Researcher: Which surface does this antibody Fv cover on its target, a helix-turn-helix domain-containing protein from Actinomycetes?

The target is: MTDTAITPRWHTPKEVATLLHYGMSKTKTLIATGRIRSIKDGKYRRILPEWVDEYVQRCAEEAYR

The starting Fv is: VH: QVQLVQSGAEVKKPGASVKVSCKASGYTFTDGYINWVRQATGQGLEWMGGMNPKSGKTGYAQKFQGRVTMTTNTAISTAYMELSSLRSEDTAVYYCVRMIYRVTEDILLIKFDPWGQGTLVTVSS VL: QSVLTQPPSASGTPGQRVTISCSGSSSISGDFYVSWYQQLPGTAPKLLIYSDSVRASGVPDRFSGSKSGTSASLAIGGLQSEDEADYYCAATTVPNLNELVFGGGTRLTVL

Structure prediction before any mutation:
């Protein structure tokens, strides 16, 4: 096996919704408004894991003043 | 071994202030958020507020807004909670607790652990 | 006034399976993360379960957590006398990660 080779794993919007305990409508809105960074790959939105981490960190920072 | 060790018990009069310390060890202090929770004798747990040691920013429960101040000294990995204008109903055990989170491929892990041993604050005349 | 409701008491005999419920109000529409804490008399709370169902390190697998909608449950299988304690559920959400809302607690008696 070539287990020493690692490539970034992209998330779908549905996977992001599951990760965050969000509904799809809320997740799509956050993506559309740029609160969760994404790129388009043809018809599909793709999200890097670190972009989900950026969103969660921003929520934690915004919970504090 | 990750630990939170708190300062000793305090006895205060009404109207005074108390400052409880919480010294962290076994992890990078700025990687976690410090929260404070209190428990009056025979009562449940009540969240008071929390802070981000990296930024110094805080968030306080509405009930304590204006009376509580949470600070840190990152050079010695120590968090502080100060409660002013003490009343008898502030008699409680005060805990610090670390919050950390990690986004994995499958799940968001959100963990409030460890807890400090608690600090009894008694407010009496 | 907790947005999380627990029964004030529960009981069981050694070897039984006991469940403790934690019910959210309508304002918790299932987007919360639940955690469970054990508190022995005179001690600090100890994390048992976080992120709904993940056992904390060193917690026996006879403790399990589950969540469905606005309701969560802690199950204790193979009940032992040392399980006699107070149990708290707590909730947080991603927008409010810094905030932890506690249930009222359940006193478990092992008969």
């Amino acid at each position: 096996m070539t287990d020493t080779a690692i490539t970034p794993r992209w998330h779908t919007p549905k996977e992001v919704a599951t990760l965050l305990h969000y509904g799809m409508s809320k997740t799509k809105t956050l993506i559309a408004t740029g609160r969760i960074r994404s790129i388009k790959d043809g018809k599909y939105r793709r999200i890097l894991p670190e972009w989900v981490d950026e969103y969660v960190q921003r929520c934690a920072e915004e919970a504090y003043r | 071994q990750v630990q939170l060790v708190q300062s000793g018990a305090e006895v205060k009069k009404p109207g005074a202030s108390v400052k409880v310390s919480c010294k962290a060890s076994g992890y990078t202090f700025t990687d976690g958020y410090i929260n404070w929770v209190r428990q009056a004798t025979g009562q449940g747990l009540e969240w008071m507020g929390g802070m981000n040691p990296k930024s110094g920013k805080t968030g306080y429960a509405q009930k304590f807004q204006g009376r509580v101040t949470m600070t840190t000294n990152t050079a010695i990995s120590t968090a502080y909670m100060e409660l002013s204008s003490l009343r008898s109903e502030d008699t409680a055990v005060y805990y610090c607790v670390r919050m950390i989170y990690r986004v994995t491929e499958d799940i968001l892990l959100i963990k409030f652990d460890p807890w400090g041993q608690g600090t009894l604050v008694t407010v009496s005349s | 006034q907790s947005v999380l409701t627990q029964p004030p008491s529960a009981s069981g005999t050694p070897g039984q399976r006991v469940t403790i419920s934690c019910s959210g109000s309508s304002s918790i529409s299932g987007d919360f993360y639940v955690s469970w804490y054990q508190q022995l008399p005179g001690t600090a709370p100890k994390l048992l379960i976080y992120s709904d169902s993940v056992r904390a390190s060193g917690v026996p697998d006879r403790f399990s957590g589950s969540k469905s909608g606005t309701s969560a449950s802690l199950a204790i299988g193979g009940l032992q006398s040392e399980d006699e304690a107070d149990y708290y559920c707590a909730a947080t959400t991603v927008p409010n990660l810094n905030e932890l809302v506690f249930g009222g607690g359940t006193r478990l008696t092992v008969l």

Modeller: It covers the helix running through Val52, Val56 and Ala60, the tail at Tyr64 and Arg65, and the stretch from Leu19 to Tyr22. All structures and outcomes here are computed, with no experimental check. Binder residues are marked heavy or light, the rest are the target's, and numbering is sequential along each chain.

Researcher: What does light Asn98 to Tyr do?

Modeller: The asparagine rests against Ala63 and Tyr64. Predicted binding is about the same, so the starting design remains the incumbent, the best so far. Tyrosine adds a hydrogen bond to the Ala63 backbone, perhaps offset by one lost between light Tyr33 and Leu20.

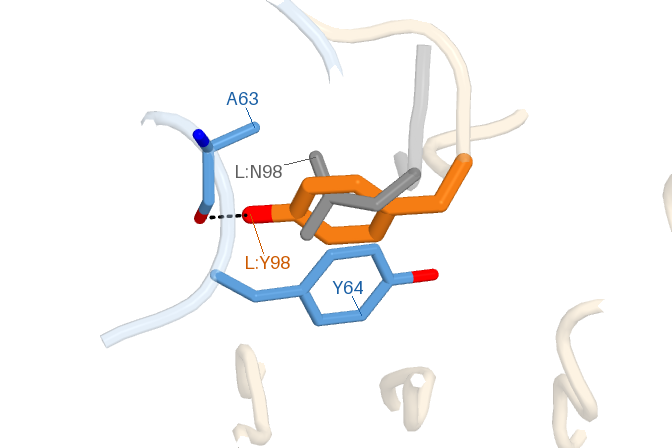
Light Asn98 to Tyr beside Ala63 and Tyr64, with the old side chain gray, the new one orange and target residues blue. These views use one predicted model apiece and draw its polar contacts as dashes; the text goes by what most predictions agree on, which may be fewer bonds.

Researcher: And heavy Leu108 to Pro with light Leu97 to Ile?

Modeller: Heavy Leu108 lies against Val56, while light Leu97 grazes Val56 and Ala60. The pair is predicted to weaken binding. This mutant cannot be placed reliably; proline may distort heavy CDR3, but neither substitution is isolated.

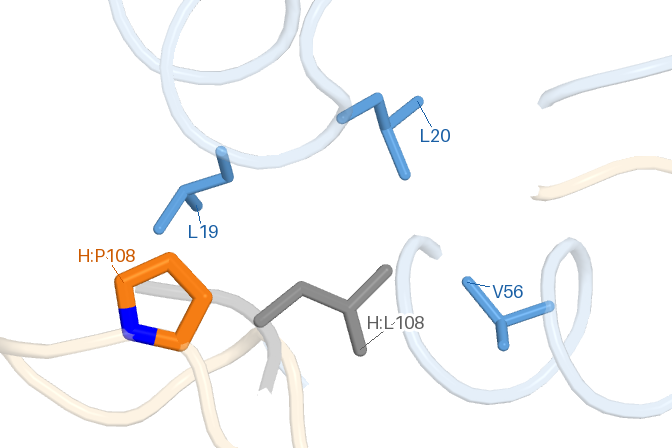
Heavy Leu108 to Pro, with Leu19, Leu20 and Val56.

Researcher: What about light Gly30 to Arg?

Modeller: This CDR1 glycine only brushes His21. Modelled binding hardly moves, and arginine stays just as peripheral.

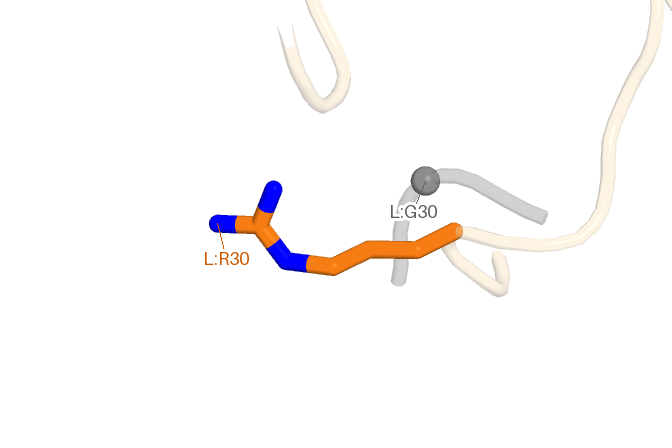
Light Gly30 to Arg, with no target residue near enough to draw.

Researcher: Heavy Glu105 to Ser together with light Asp52 to Thr?

Modeller: The glutamate skims Arg9, His11 and Leu19, and the aspartate hydrogen-bonds to His21. Binding is expected to weaken. No dependable pose emerges, so loss of the His21 bond is only a possible cause.

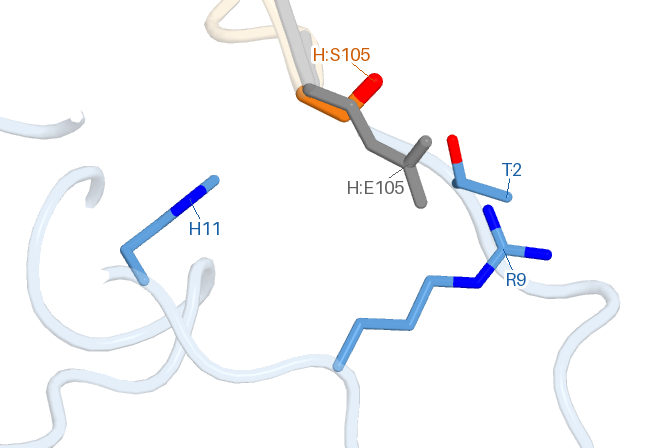
Heavy Glu105 to Ser, with Thr2, Arg9 and His11.

Researcher: How does heavy Thr58 to Val fare?

Modeller: This CDR2 threonine forms a backbone-to-backbone hydrogen bond with Arg65. Predicted binding holds steady. Valine keeps that bond, which suggests the hydroxyl is dispensable.

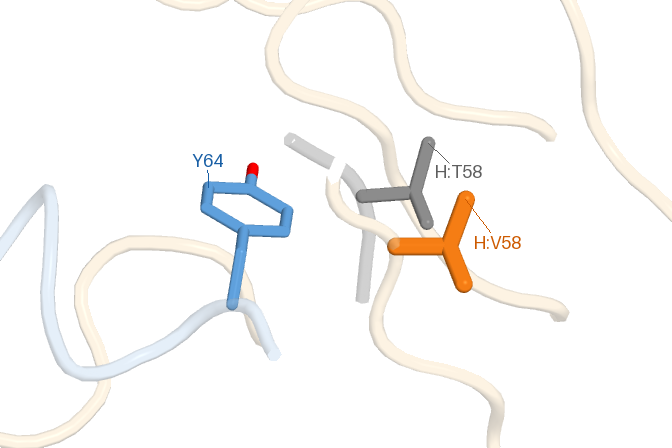
Heavy Thr58 to Val beside Tyr64.

Researcher: And heavy Leu108 to Trp with light Gly30 to Gln?

Modeller: The leucine contacts Val56, and the glycine just reaches His21. Together the substitutions weaken predicted binding, leaving the pose uncertain. Tryptophan may be too bulky here, although glutamine could contribute.

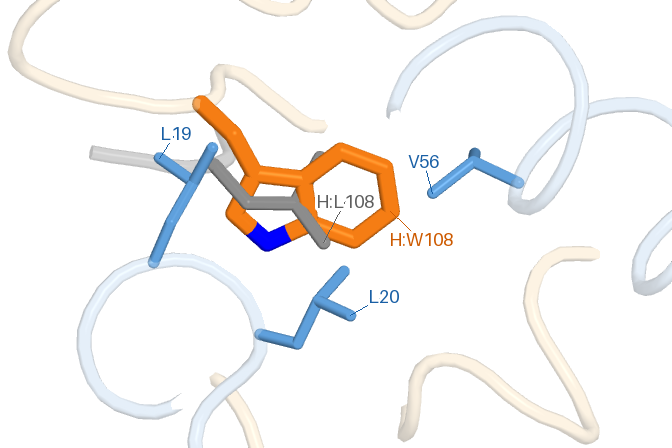
Heavy Leu108 to Trp, with Leu19, Leu20 and Val56.

Researcher: What happens with light Pro95 to Val?

Modeller: Proline sits against Tyr22. The prediction is for similar binding. Valine lightly touches Tyr22, Tyr55, Cys59 and Ala63, perhaps trading one firm contact for several faint ones.

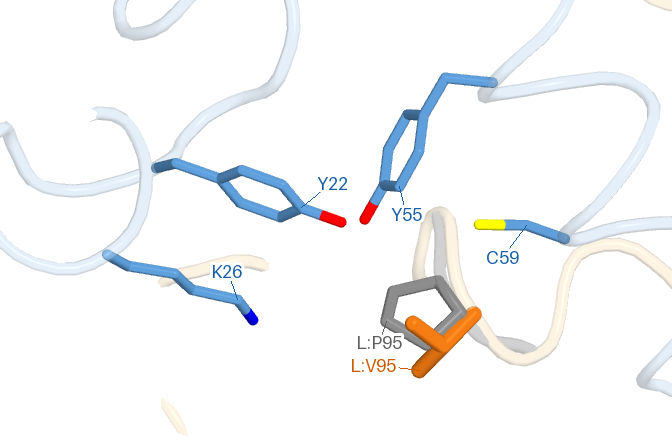
Light Pro95 to Val, with Tyr22, Lys26, Tyr55 and Cys59.

Researcher: Heavy Thr104 to Gly?

Modeller: Threonine grazes Leu19. Computed binding is essentially unchanged, so the starting design stays. Heavy Ile107 now meets His21, and heavy Leu108 gains a backbone hydrogen bond with Leu19, but a more flexible loop may cancel those gains.

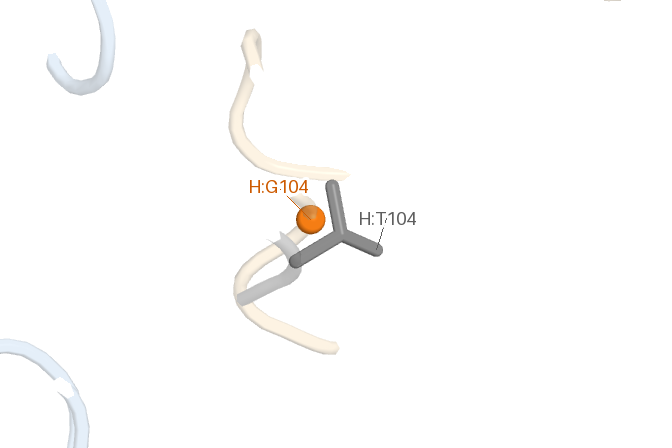
Heavy Thr104 to Gly, with no target residue in drawing range.

Researcher: What about heavy Arg102 to Lys with light Gly30 to Asp?

Modeller: The arginine has no consistent target contact, and the glycine brushes His21. This mutant is predicted to strengthen binding and becomes the incumbent. The new residues engage the target no more than the old, so contacts don't explain the gain, and neither can take sole credit.

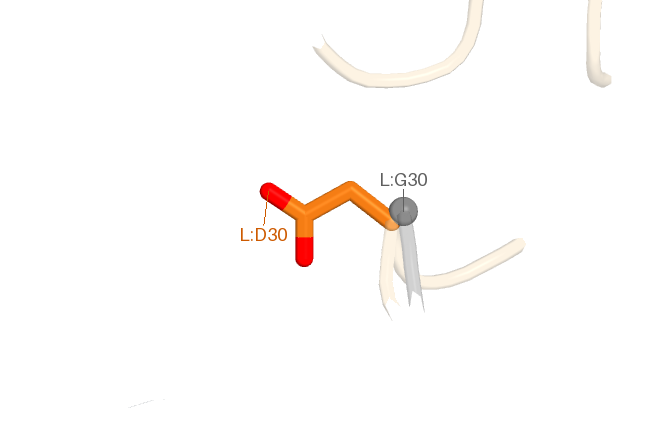
Light Gly30 to Asp, with no target residue close enough to show.

Researcher: And heavy Glu105 to Phe?

Modeller: In the incumbent, this glutamate lies against Arg9, and its backbone hydrogen-bonds to His11. Predicted binding strengthens greatly, and the substitution is carried forward. Phenylalanine nestles against Arg9, His11 and Pro49, whose flat groups and nonpolar carbons probably suit an aromatic ring. Elsewhere, light Asp31 gains a salt bridge with Lys26, while heavy Val103 loses its packing against Val52.

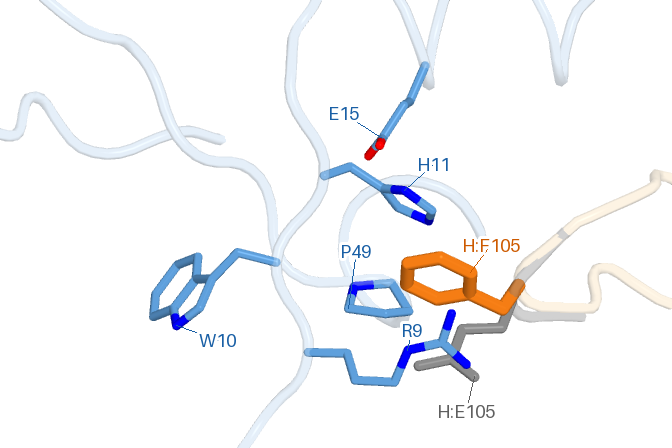
Heavy Glu105 to Phe, with Arg9, Trp10, His11, Glu15 and Pro49.

Researcher: Heavy Thr58 to Ser plus heavy Phe105 to Tyr?

Modeller: Threonine pairs with the Arg65 backbone, and phenylalanine covers Arg9, His11 and Pro49. Little changes in modelled binding, so neither substitution is kept. Tyrosine holds the ring contacts and hydrogen-bonds to the Trp10 backbone, while serine merely skims Tyr64 and Arg65. The effects may cancel.

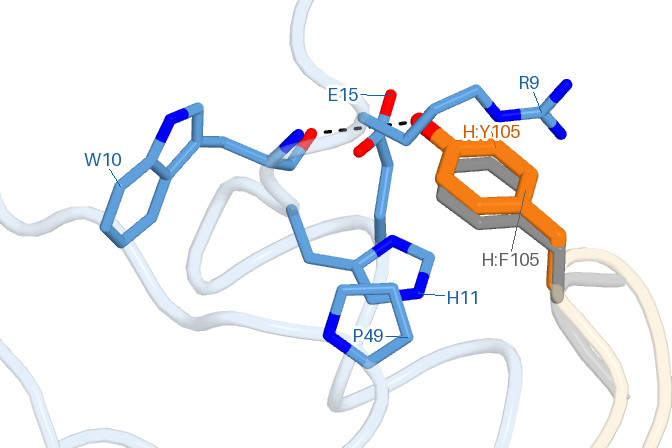
Heavy Phe105 to Tyr, with Arg9, Trp10, His11, Glu15 and Pro49.

Researcher: What does light Phe32 to Gly do?

Modeller: The phenylalanine makes only marginal contact with His21. Removing its ring is predicted to weaken binding, even though the glycine backbone hydrogen-bonds to His21. The ring may help shape light CDR1.

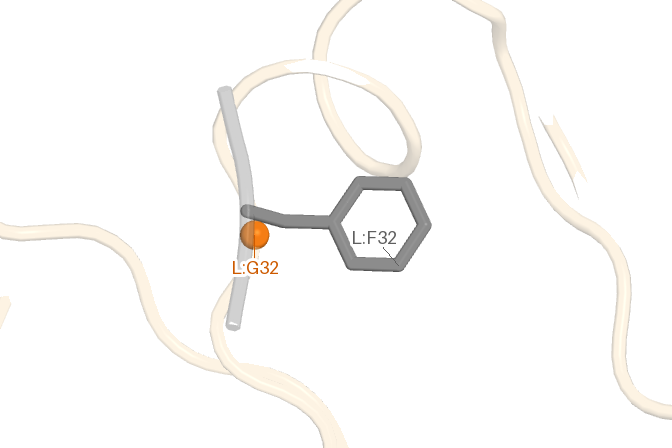
Light Phe32 to Gly, with no target residue near enough to draw.

Researcher: And light Asp52 to Gln?

Modeller: This CDR2 aspartate hydrogen-bonds to His21. Expected binding weakens sharply. Glutamine touches His21 without that bond, and a new one from the light Phe32 backbone apparently cannot compensate. The histidine probably favors a short, negatively charged partner.

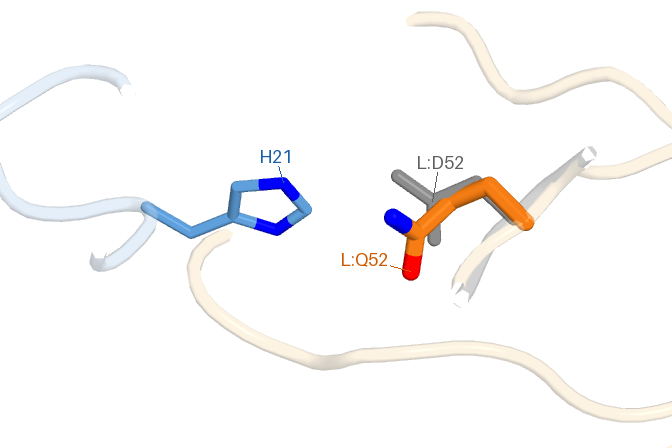
Light Asp52 to Gln beside His21.

Researcher: How about light Phe32 to Leu with light Tyr33 to Asp?

Modeller: Phenylalanine brushes His21, while tyrosine covers Leu20 and His21 and hydrogen-bonds to the Leu19 backbone. The pair is predicted to weaken binding severely. Aspartate scarcely reaches His21, and light Asp52 loses its bond there, although the new leucine's backbone gains one and heavy Leu108 meets Val56. Losing the tyrosine ring is a plausible cause, but is not isolated.

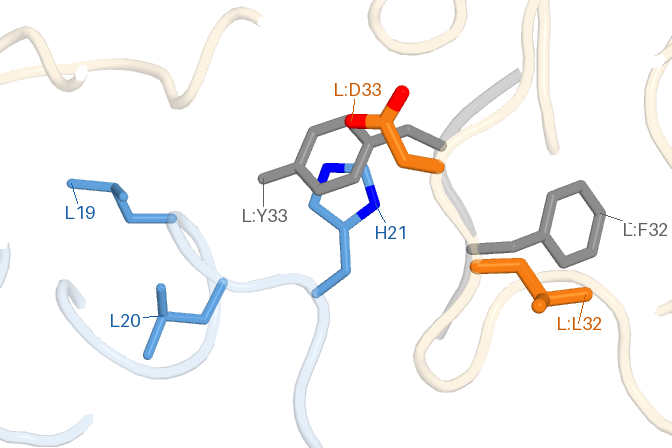
Light Tyr33 to Asp and light Phe32 to Leu, with Leu19, Leu20 and His21.

Researcher: Heavy Val103 to Trp?

Modeller: Valine sits on the helix at Asp53 and Val56. Binding is far weaker in the prediction. Tryptophan reaches His11, Leu19, Pro49 and Val52 instead, and light Asp31 picks up His21 and Tyr22. The large ring may pull heavy CDR3 from its seat and crowd the patch heavy Phe105 uses.

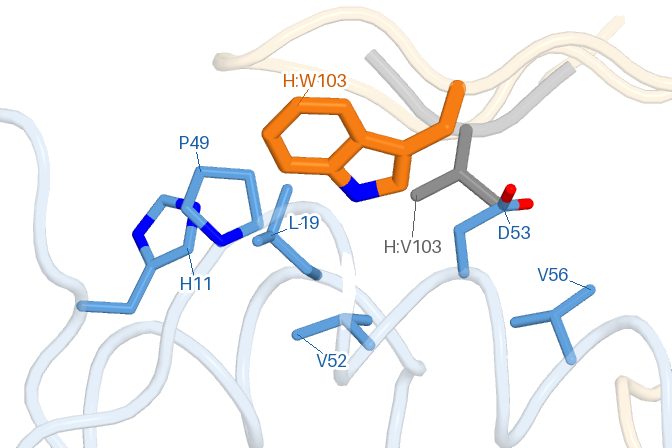
Heavy Val103 to Trp, with His11, Leu19, Pro49, Val52, Asp53 and Val56.

Researcher: And heavy Phe105 to Trp?

Modeller: Phenylalanine rests on Arg9, His11 and Pro49. Predicted binding is comparable, and the incumbent stands. Tryptophan covers the same residues, and heavy Val103 adds contact with Leu19. One ring seems sufficient.

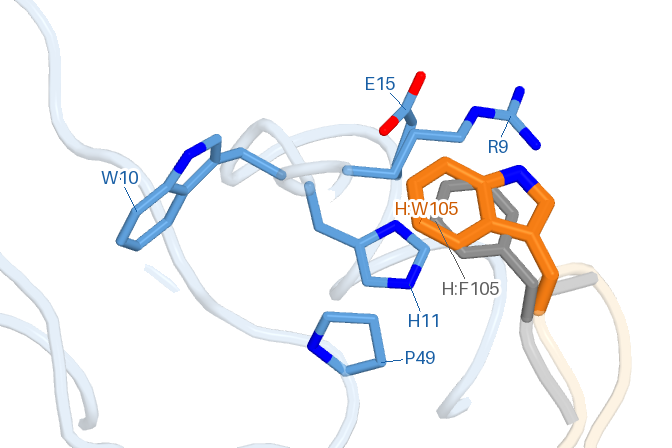
Heavy Phe105 to Trp, with Arg9, Trp10, His11, Glu15 and Pro49.

Researcher: What about light Tyr33 to Phe?

Modeller: Tyrosine lies over Leu20 and His21 and hydrogen-bonds to the Leu19 backbone. The substitution is predicted to strengthen binding and is kept. Phenylalanine retains the packing without the bond, suggesting that the ring does the work and that the hydroxyl's bond does not repay the cost of shedding water.

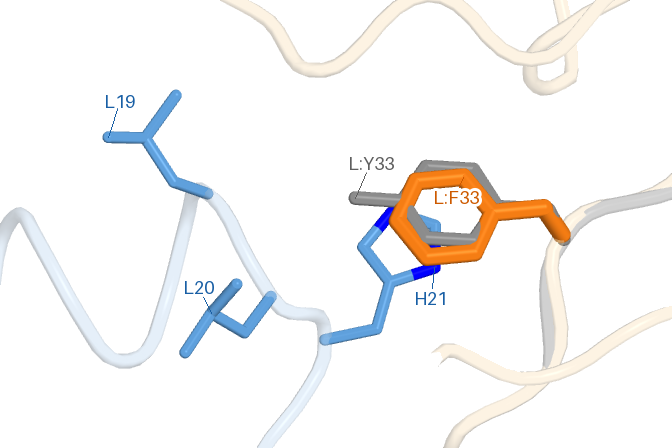
Light Tyr33 to Phe, with Leu19, Leu20 and His21.

Researcher: Which design is best overall?

Modeller: The one combining heavy Arg102 to Lys, heavy Glu105 to Phe, light Gly30 to Asp and light Tyr33 to Phe. It has a confidently modelled interface and is predicted to bind far more strongly than the start.

Its sequence is: VH: QVQLVQSGAEVKKPGASVKVSCKASGYTFTDGYINWVRQATGQGLEWMGGMNPKSGKTGYAQKFQGRVTMTTNTAISTAYMELSSLRSEDTAVYYCVRMIYKVTFDILLIKFDPWGQGTLVTVSS VL: QSVLTQPPSASGTPGQRVTISCSGSSSISDDFFVSWYQQLPGTAPKLLIYSDSVRASGVPDRFSGSKSGTSASLAIGGLQSEDEADYYCAATTVPNLNELVFGGGTRLTVL

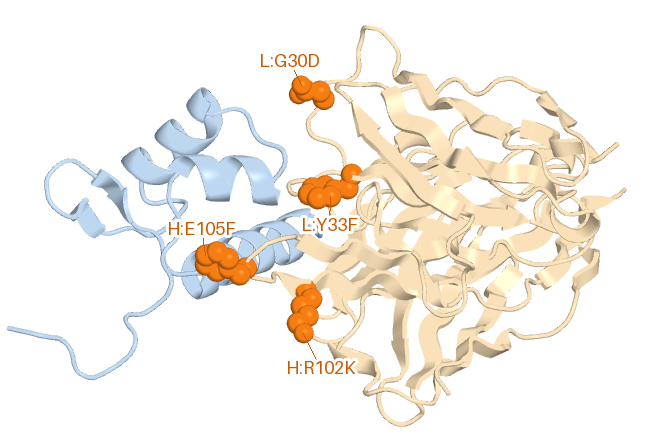
The whole final complex, with the target pale blue, the binder pale orange and side chains that differ from the start as orange spheres.

Researcher: So what does this target want from a binder?

Modeller: The predictions favor an aromatic ring at heavy 105 against Arg9, Trp10, His11 and Pro49, phenylalanine at light 33 over Leu20 and His21, and aspartate at light 52 to hydrogen-bond with His21. Along the helix they favor aliphatic side chains, valine at heavy 103 and probably leucine at heavy 108, beside heavy Tyr101. Light Val94 covers Leu20, Tyr22 and Cys59, while heavy CDR2 holds the tail, partly through the backbone at heavy 58.

They disfavor tryptophan at heavy 103, glutamine at light 52 and glycine at light 32. From paired substitutions only, they also caution against aspartate at light 33 and proline or tryptophan at heavy 108.